Side-chain changes in a minibinder against a bacterial peptidyl-prolyl cis-trans isomerase

The site on this bacterial peptidyl-prolyl cis-trans isomerase posed a mixed chemical problem. Aromatic and aliphatic side chains lay beside charged residues and glycine-rich loops, so a binder had to cover nonpolar surface while finding partners for the polar groups it shielded from water. All structures and effects on binding described here came from computation, not experiment.

The target sequence was: MPAITTDSGLKYEDLTEGAGDEATKGANVVVHYTGWLTDGQKFDSSKDRNEPFSFPLGAGHVIRGWDEGVQGMKVGGVRKLTIPPELGYGVRGAGGVIPPNATLVFEVELLGI

The starting 75-residue minibinder was: EEEEEGGGSLSILALPYIVREVKKLKKKRKGTLREILMEFMRENYPNSSFSKRFIRIALKELEEEEREEEEEEQQ

The predicted pose of the binder on its target:
């Protein structure tokens, strides 16, 4: 499936298309994910904690690239997100975990709604 | 180190949101940044545990933002 770049600058690519329910704004979604910096360094993964991550989609509870990028996924799907800093942690970064002006790469698996 | 205990649903993905909300609360509530952060976490993530490392990162961000705001106000 080809990569798509949205008007916001978010890039996404469906690695596996899900067959289940579609994630829409307002849903409480459950995912597994792994995130990397563009140099390949992993900075976070729900799989390393053996615990799925859940959040209310489109509510501003996660970085903007996630609120946009997870919408439209179907349960069972895997989507790669490439998130420019404007949709991530910006010029500030995140306390020595995410450097300033970082582009982020995530693989997100939608487990449920 | 005990930072892994209770590896709850909290994630660095929520860090900007938590920082933003705690900053708002600091303007309304009495207490240190740490006290207000812990109150916020209990109120909004009552079934989650969170690592000491996550709390240190969040506090560092809050302290840095408070310092930056004070410097801007002096200009």
């Amino acid at each position: 499936m080809p990569a798509i770049t949205t008007d916001s600058g978010l890039k996404y690519e469906d690695l596996t298309e899900g067959a289940g329910d579609e994630a829409t704004k307002g849903a409480n979604v459950v995912v597994h994910y792994t995130g990397w910096l563009t140099d390949g360094q992993k900075f976070d993964s729900s799989k390393d904690r053996n615990e799925p991550f859940s959040f209310p989609l489109g509510a501003g509870h996660v970085i903007r690239g996630w609120d946009e990028g997870v919408q439209g996924m179907k349960v069972g799907g895997v989507r790669k997100l490439t998130i420019p800093p404007e949709l991530g942690y910006g010029v500030r970064g995140a306390g020595g975990v995410i450097p300033p002006n970082a582009t982020l790469v995530f693989e997100v698996e939608l487990l449920g709604i | 180190e005990e930072e892994e205990e209770g590896g709850g649903s909290l994630s660095i993905l929520a860090l900007p949101y938590i920082v933003r909300e705690v900053k708002k609360l600091k303007k309304k509530r009495k207490g240190t940044l740490r006290e207000i952060l812990m109150e916020f976490m209990r109120e909004n993530y009552p079934n989650s545990s969170f690592s000491k490392r996550f709390i240190r990162i969040a506090l560092k961000e809050l302290e840095e933002e408070e310092r930056e705001e004070e410097e801007e106000e002096q200009q």

The binder's first helix placed I12, L13 and P16 against the nonpolar surface and Y17 against target H61, while E61 and E65 on its third helix formed salt bridges with target R92. Each variant carried changes to the binder and was compared with the baseline, the best design up to that point.

The I12L variant was predicted to bind about as well as the baseline. Isoleucine had rested against target F43, D44, Y89, A94 and V97, whereas leucine kept only the V97 packing and the backbone hydrogen bond to Y89. The contacts did not explain why this cost so little, and I12 was retained.

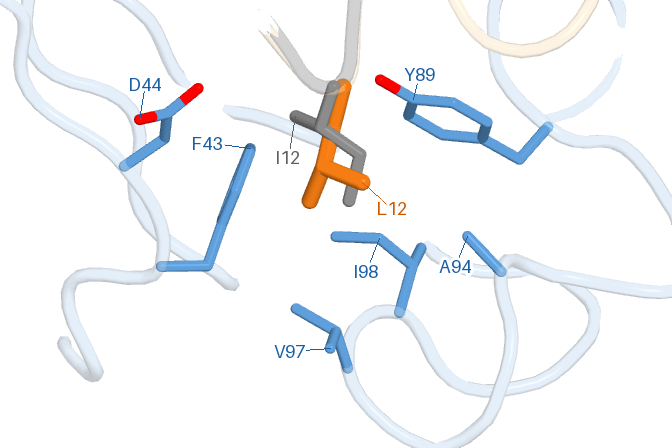
I12L is shown with target F43, D44, Y89 and V97, with the old side chain gray, the new one orange and target residues blue. These views use one predicted model apiece and draw its polar contacts as dashes; the text follows the consensus of the predictions, so the two can differ.

For Y17I, the predicted outcome was a loss of affinity. Isoleucine lay against target H61 and V62 but could not replace the tyrosine's hydrogen bond to H61, and the backbone of binder L13 lost its bond to target Y89. Tyrosine probably suited the histidine by offering both a ring and a hydroxyl, and it stayed.

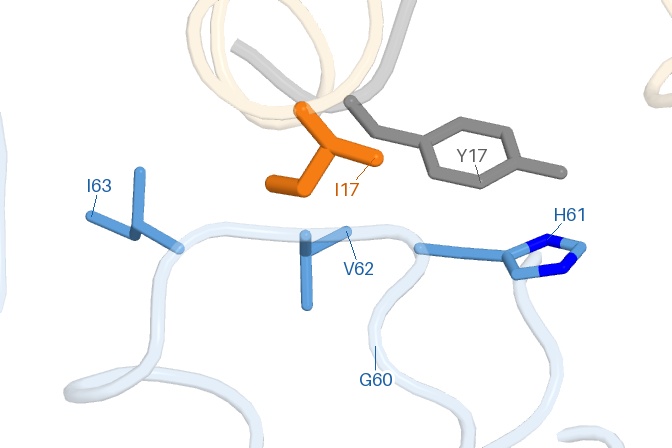
Y17I is shown with target G60, H61, V62 and I63.

Together, L13Y and I57Q were expected to compromise binding severely. L13 had nestled among target Y33, F53, V62, I63, W66 and F106, while I57 on the third helix only grazed target G95 and V97. The variant could not be placed reliably and was dropped. Tyrosine may have been too large or polar for the pocket, although its effect was not isolated.

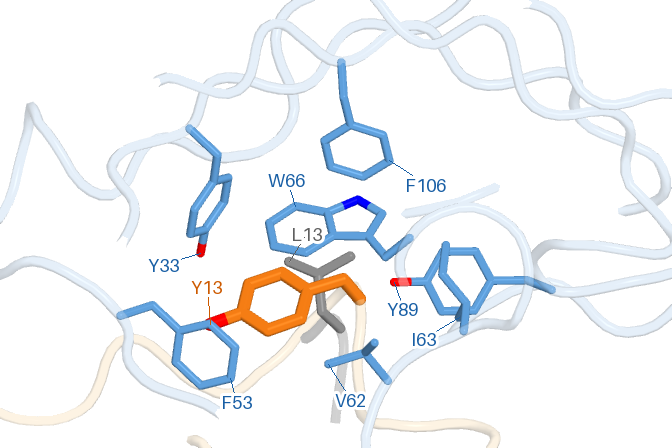
L13Y is shown with target Y33, F53, W66 and F106.

With S11H and E65M, the modelled hold on the target was essentially unchanged. Histidine gave up the loop serine's hydrogen bonds to target Y33 and D44, and methionine gave up the salt bridge to target R92. New packing of binder L15 against target A94 may have compensated in part. Neither change was kept.

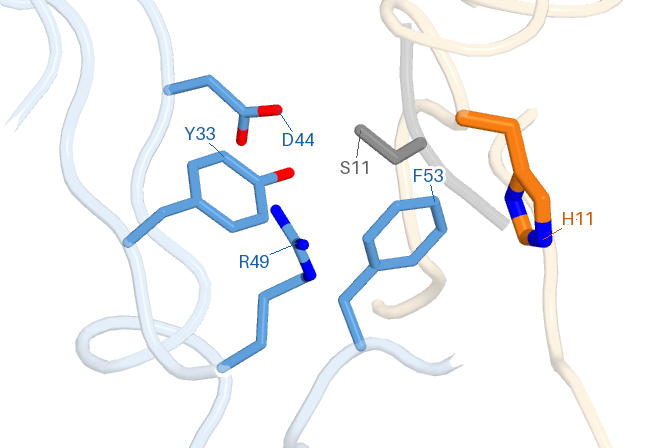
S11H is shown with target Y33, D44, R49 and F53.

In predicted binding, A14L was neither a gain nor a loss. This first-helix alanine had scarcely reached target H61, whereas leucine leaned on both H61 and F53. Covering more of these rings apparently brought no net benefit, and the starting design remained the baseline.

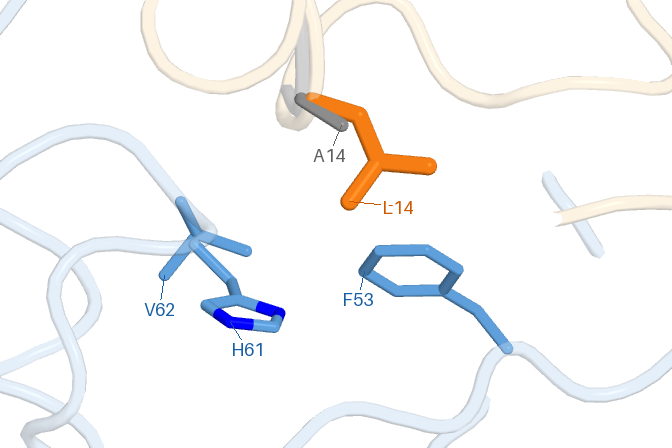
A14L is shown with target F53, H61 and V62.

The variant combining G7P and Y17L was predicted to bind worse and was discarded. Binder G7, in a loop, had made no persistent contact, and no dependable placement emerged for the variant. Leucine, like isoleucine, lacks a group to hydrogen-bond with target H61, which offered a plausible reason, though the proline might also have contributed.

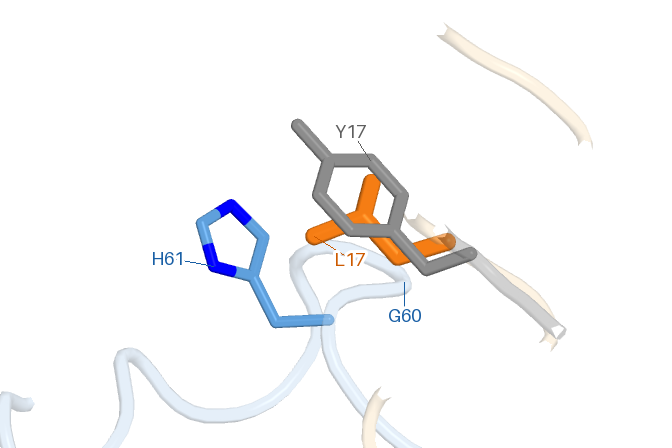
Y17L is shown with target G60 and H61.

For L10I with L13A, the prediction was a gain of affinity. Loop residue 10 shifted its light contact from target R49 to F53. Alanine filled less of the pocket than leucine but still met target V62 and W66 and preserved the backbone hydrogen bonds to I63 and Y89. Nearby, binder S11 gained packing against target Y33, and binder I12 lost contact with target A94 but gained a backbone bond to D44. The smaller residue may have let this segment seat better, although neither change was tested alone. Both entered the baseline.

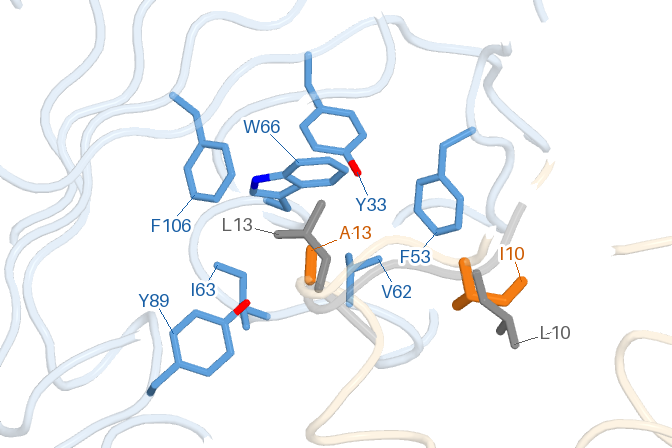
L13A and L10I are shown with target Y33, F53, V62 and W66.

Introducing A14F and E61D was expected to weaken binding. Phenylalanine spread across target F53, F55, H61 and V62, while the shorter aspartate kept the hydrogen bond to the target G95 backbone but lost the salt bridge to R92. The cost could not be assigned to either change, and both were set aside.

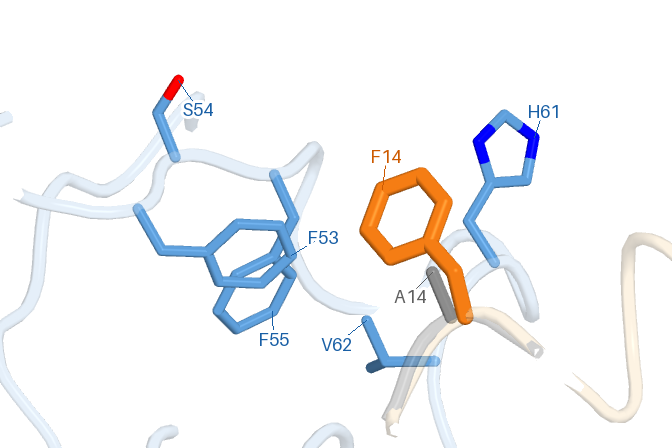
A14F is shown with target F53, F55, H61 and V62.

With S9D and L15I, the computed hold stayed about the same. Loop residue 9 traded a hydrogen bond to target R49 for a backbone bond to E51, bringing like charges together, and first-helix residue 15 lost its faint contact with target A94. A new salt bridge from binder R53 to target D44 may have offset these costs. The baseline stood.

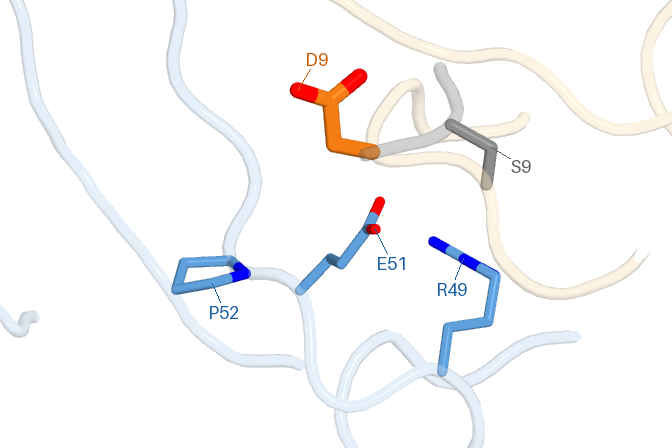
S9D is shown with target R49, E51 and P52.

E68W was neither an advance nor a setback for predicted binding. On the third helix, it replaced a salt bridge to target R92 with packing against the same arginine. Arginine can pair with either a carboxylate or an aromatic ring, and the two seemed comparable here. E68 was retained.

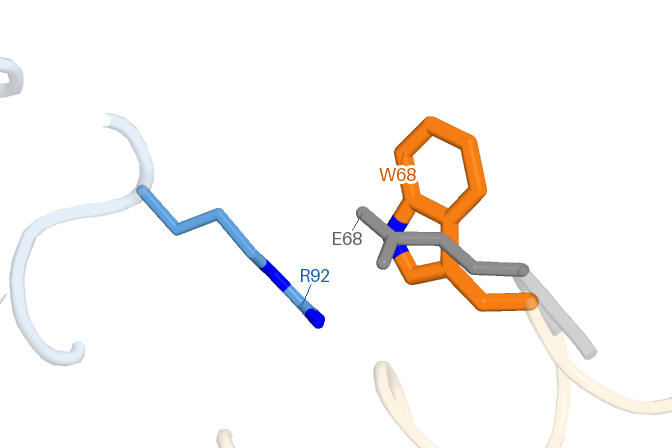
E68W is shown with target R92.

The variant carrying A13Y and R53H was predicted to bind far worse, and its position on the target was uncertain. Binder R53, on the third helix, had only brushed target F43 and V97, whereas A13 faced target V62 and W66. Tyrosine at position 13 had now accompanied two large losses with different partner changes, suggesting that it overfilled the pocket. Neither change was adopted.

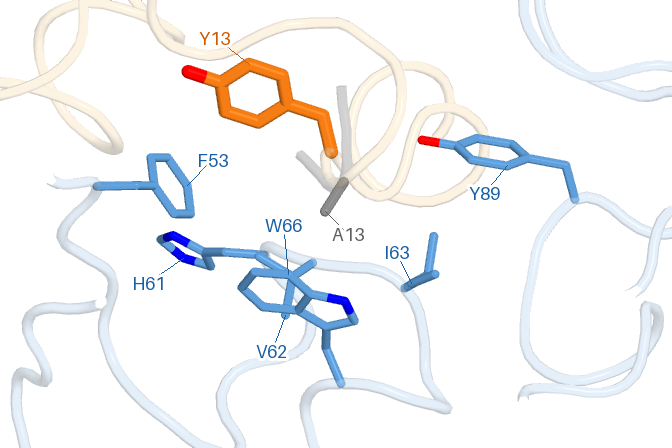
A13Y is shown with target V62, I63, W66 and Y89.

For A14L with E64M, the computed outcome was lower affinity. Leucine again met target F53 and H61, third-helix residue 64 still only skimmed target R92, and binder E61 lost its packing against target A94. Since A14L alone had been neutral in the starting design, either the methionine or the altered baseline might have mattered. The pair was dropped.

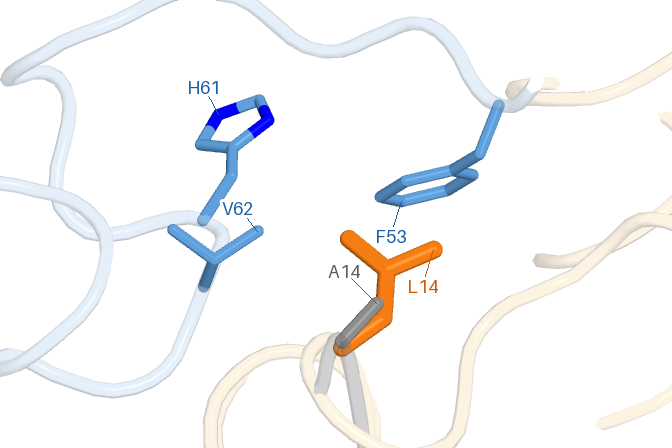
A14L is shown with target F53, H61 and V62.

A14I and E61K together were expected to impair binding. Isoleucine gained packing against target F53, but lysine lost the glutamate's salt bridge to target R92, its packing with A94 and its hydrogen bond to the G95 backbone. Release of that target loop was a plausible cause, though not an isolated one, and the baseline was unchanged.

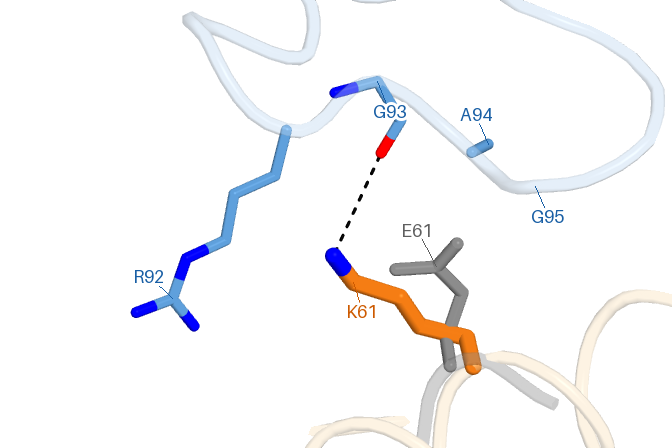
E61K is shown with target R92, G93, A94 and G95.

With E61T alone, the modelled hold tightened. Threonine kept the hydrogen bond to the target G95 backbone without the salt bridge to R92. Packing against target A94 passed from binder residue 61 to L15, and binder K23 came near target R92. The salt bridge was thus dispensable, and a short, neutral hydrogen-bonding side chain perhaps suited this glycine-rich loop better. T61 was carried forward.

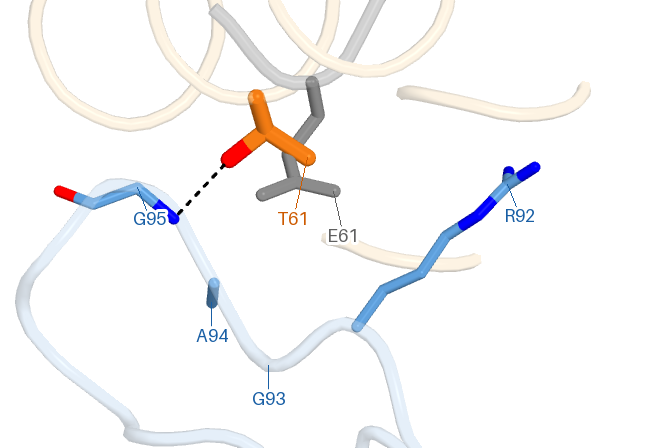
E61T is shown with target R92, G93, A94 and G95.

In predicted binding, S9G with I12E was a step backward. Glycine made a backbone hydrogen bond to target E51. Glutamate preserved the backbone bonds of position 12 but lost packing against target F43, Y89 and V97 and put a negative charge beside D44. Because leucine had been tolerated despite reduced packing, charge seemed the likelier problem, though glycine may have contributed. Neither change was kept.

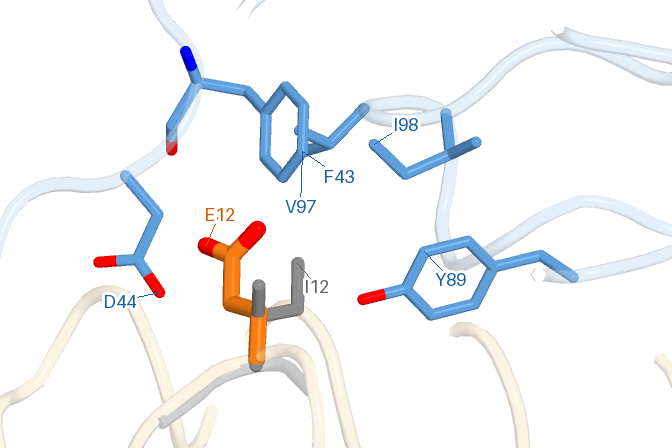
I12E is shown with target F43, D44, Y89 and V97.

The variant with K23M and K60R was predicted to bind much as the baseline did. Methionine removed a first-helix positive charge near target R92, and arginine on the third helix lay against target G95 as lysine had. Any repulsion involving K23 therefore appeared minor, and both lysines stayed.

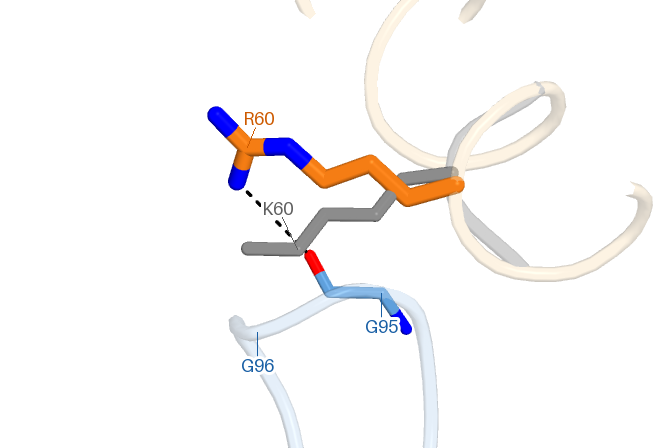
K60R is shown with target G95 and G96.

For S48Y with E65R, the predicted outcome was higher affinity. The loop serine had lacked a stable contact, whereas tyrosine formed a hydrogen bond to the target S54 backbone. Arginine forfeited the salt bridge to target R92 but remained against it, despite their like charges, and bonded to the G93 backbone. The longer side chains may have helped by reaching backbone groups, though their contributions were not separated. Both joined the baseline.

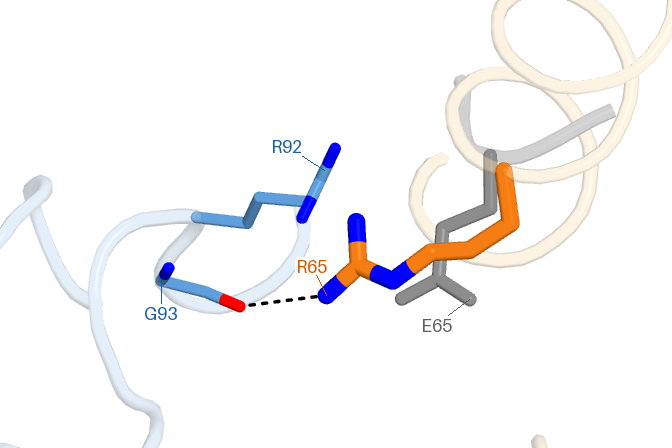
E65R is shown with target R92 and G93.

Adding S9P and N44E was expected to compromise binding. Proline lost the serine's hydrogen bond and packing with target R49 and only grazed E51 and F53, while glutamate on the second helix came lightly against target H61. The R49 bond had been lost without penalty in the S9D variant, so proline's rigidity or the added charge may have mattered more. Both changes were discarded.

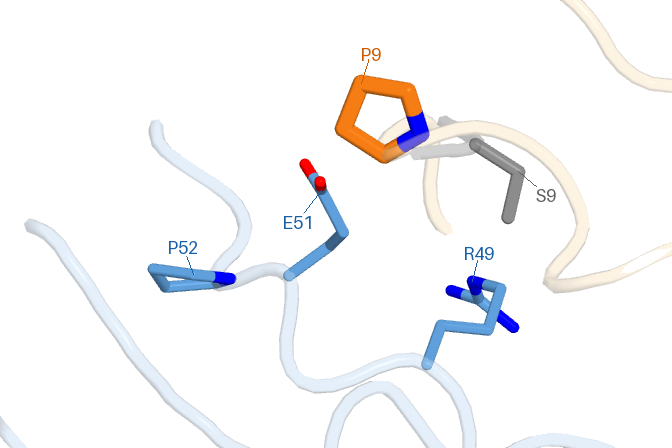
S9P is shown with target R49, E51 and P52.

The best design overall carried L10I, L13A, S48Y, E61T and E65R. Its interface was modelled with confidence, and it was predicted to bind far better than the starting design.

Its sequence was: EEEEEGGGSISIAALPYIVREVKKLKKKRKGTLREILMEFMRENYPNYSFSKRFIRIALKTLEEREREEEEEEQQ

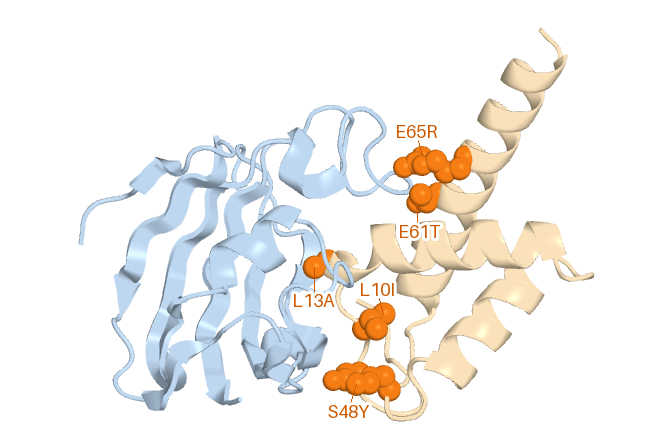
The whole final complex is shown with the target pale blue, the binder pale orange and side chains that differ from the start as orange spheres.

The predictions favored an interface centered on the binder's first helix and the loop before it. Position 12 suited an aliphatic residue beside target F43 and Y89. Alanine at 13, introduced with isoleucine at 10, sufficed against target V62 and W66 while its backbone bonded to I63 and Y89, against which binder P16 also rested. Position 17 favored tyrosine, hydrogen-bonded to target H61. Around this core, the favored designs bonded to the target backbone through threonine at 61 and the jointly introduced tyrosine at 48 and arginine at 65, even at the expense of salt bridges to target R92.

The predictions argued against an aliphatic residue at binder position 17 and, on the evidence of paired changes, against tyrosine at 13, a negative charge at 12, proline at 9, and aspartate or lysine at 61. Larger side chains at 14 added contacts, but no variant carrying one improved predicted binding.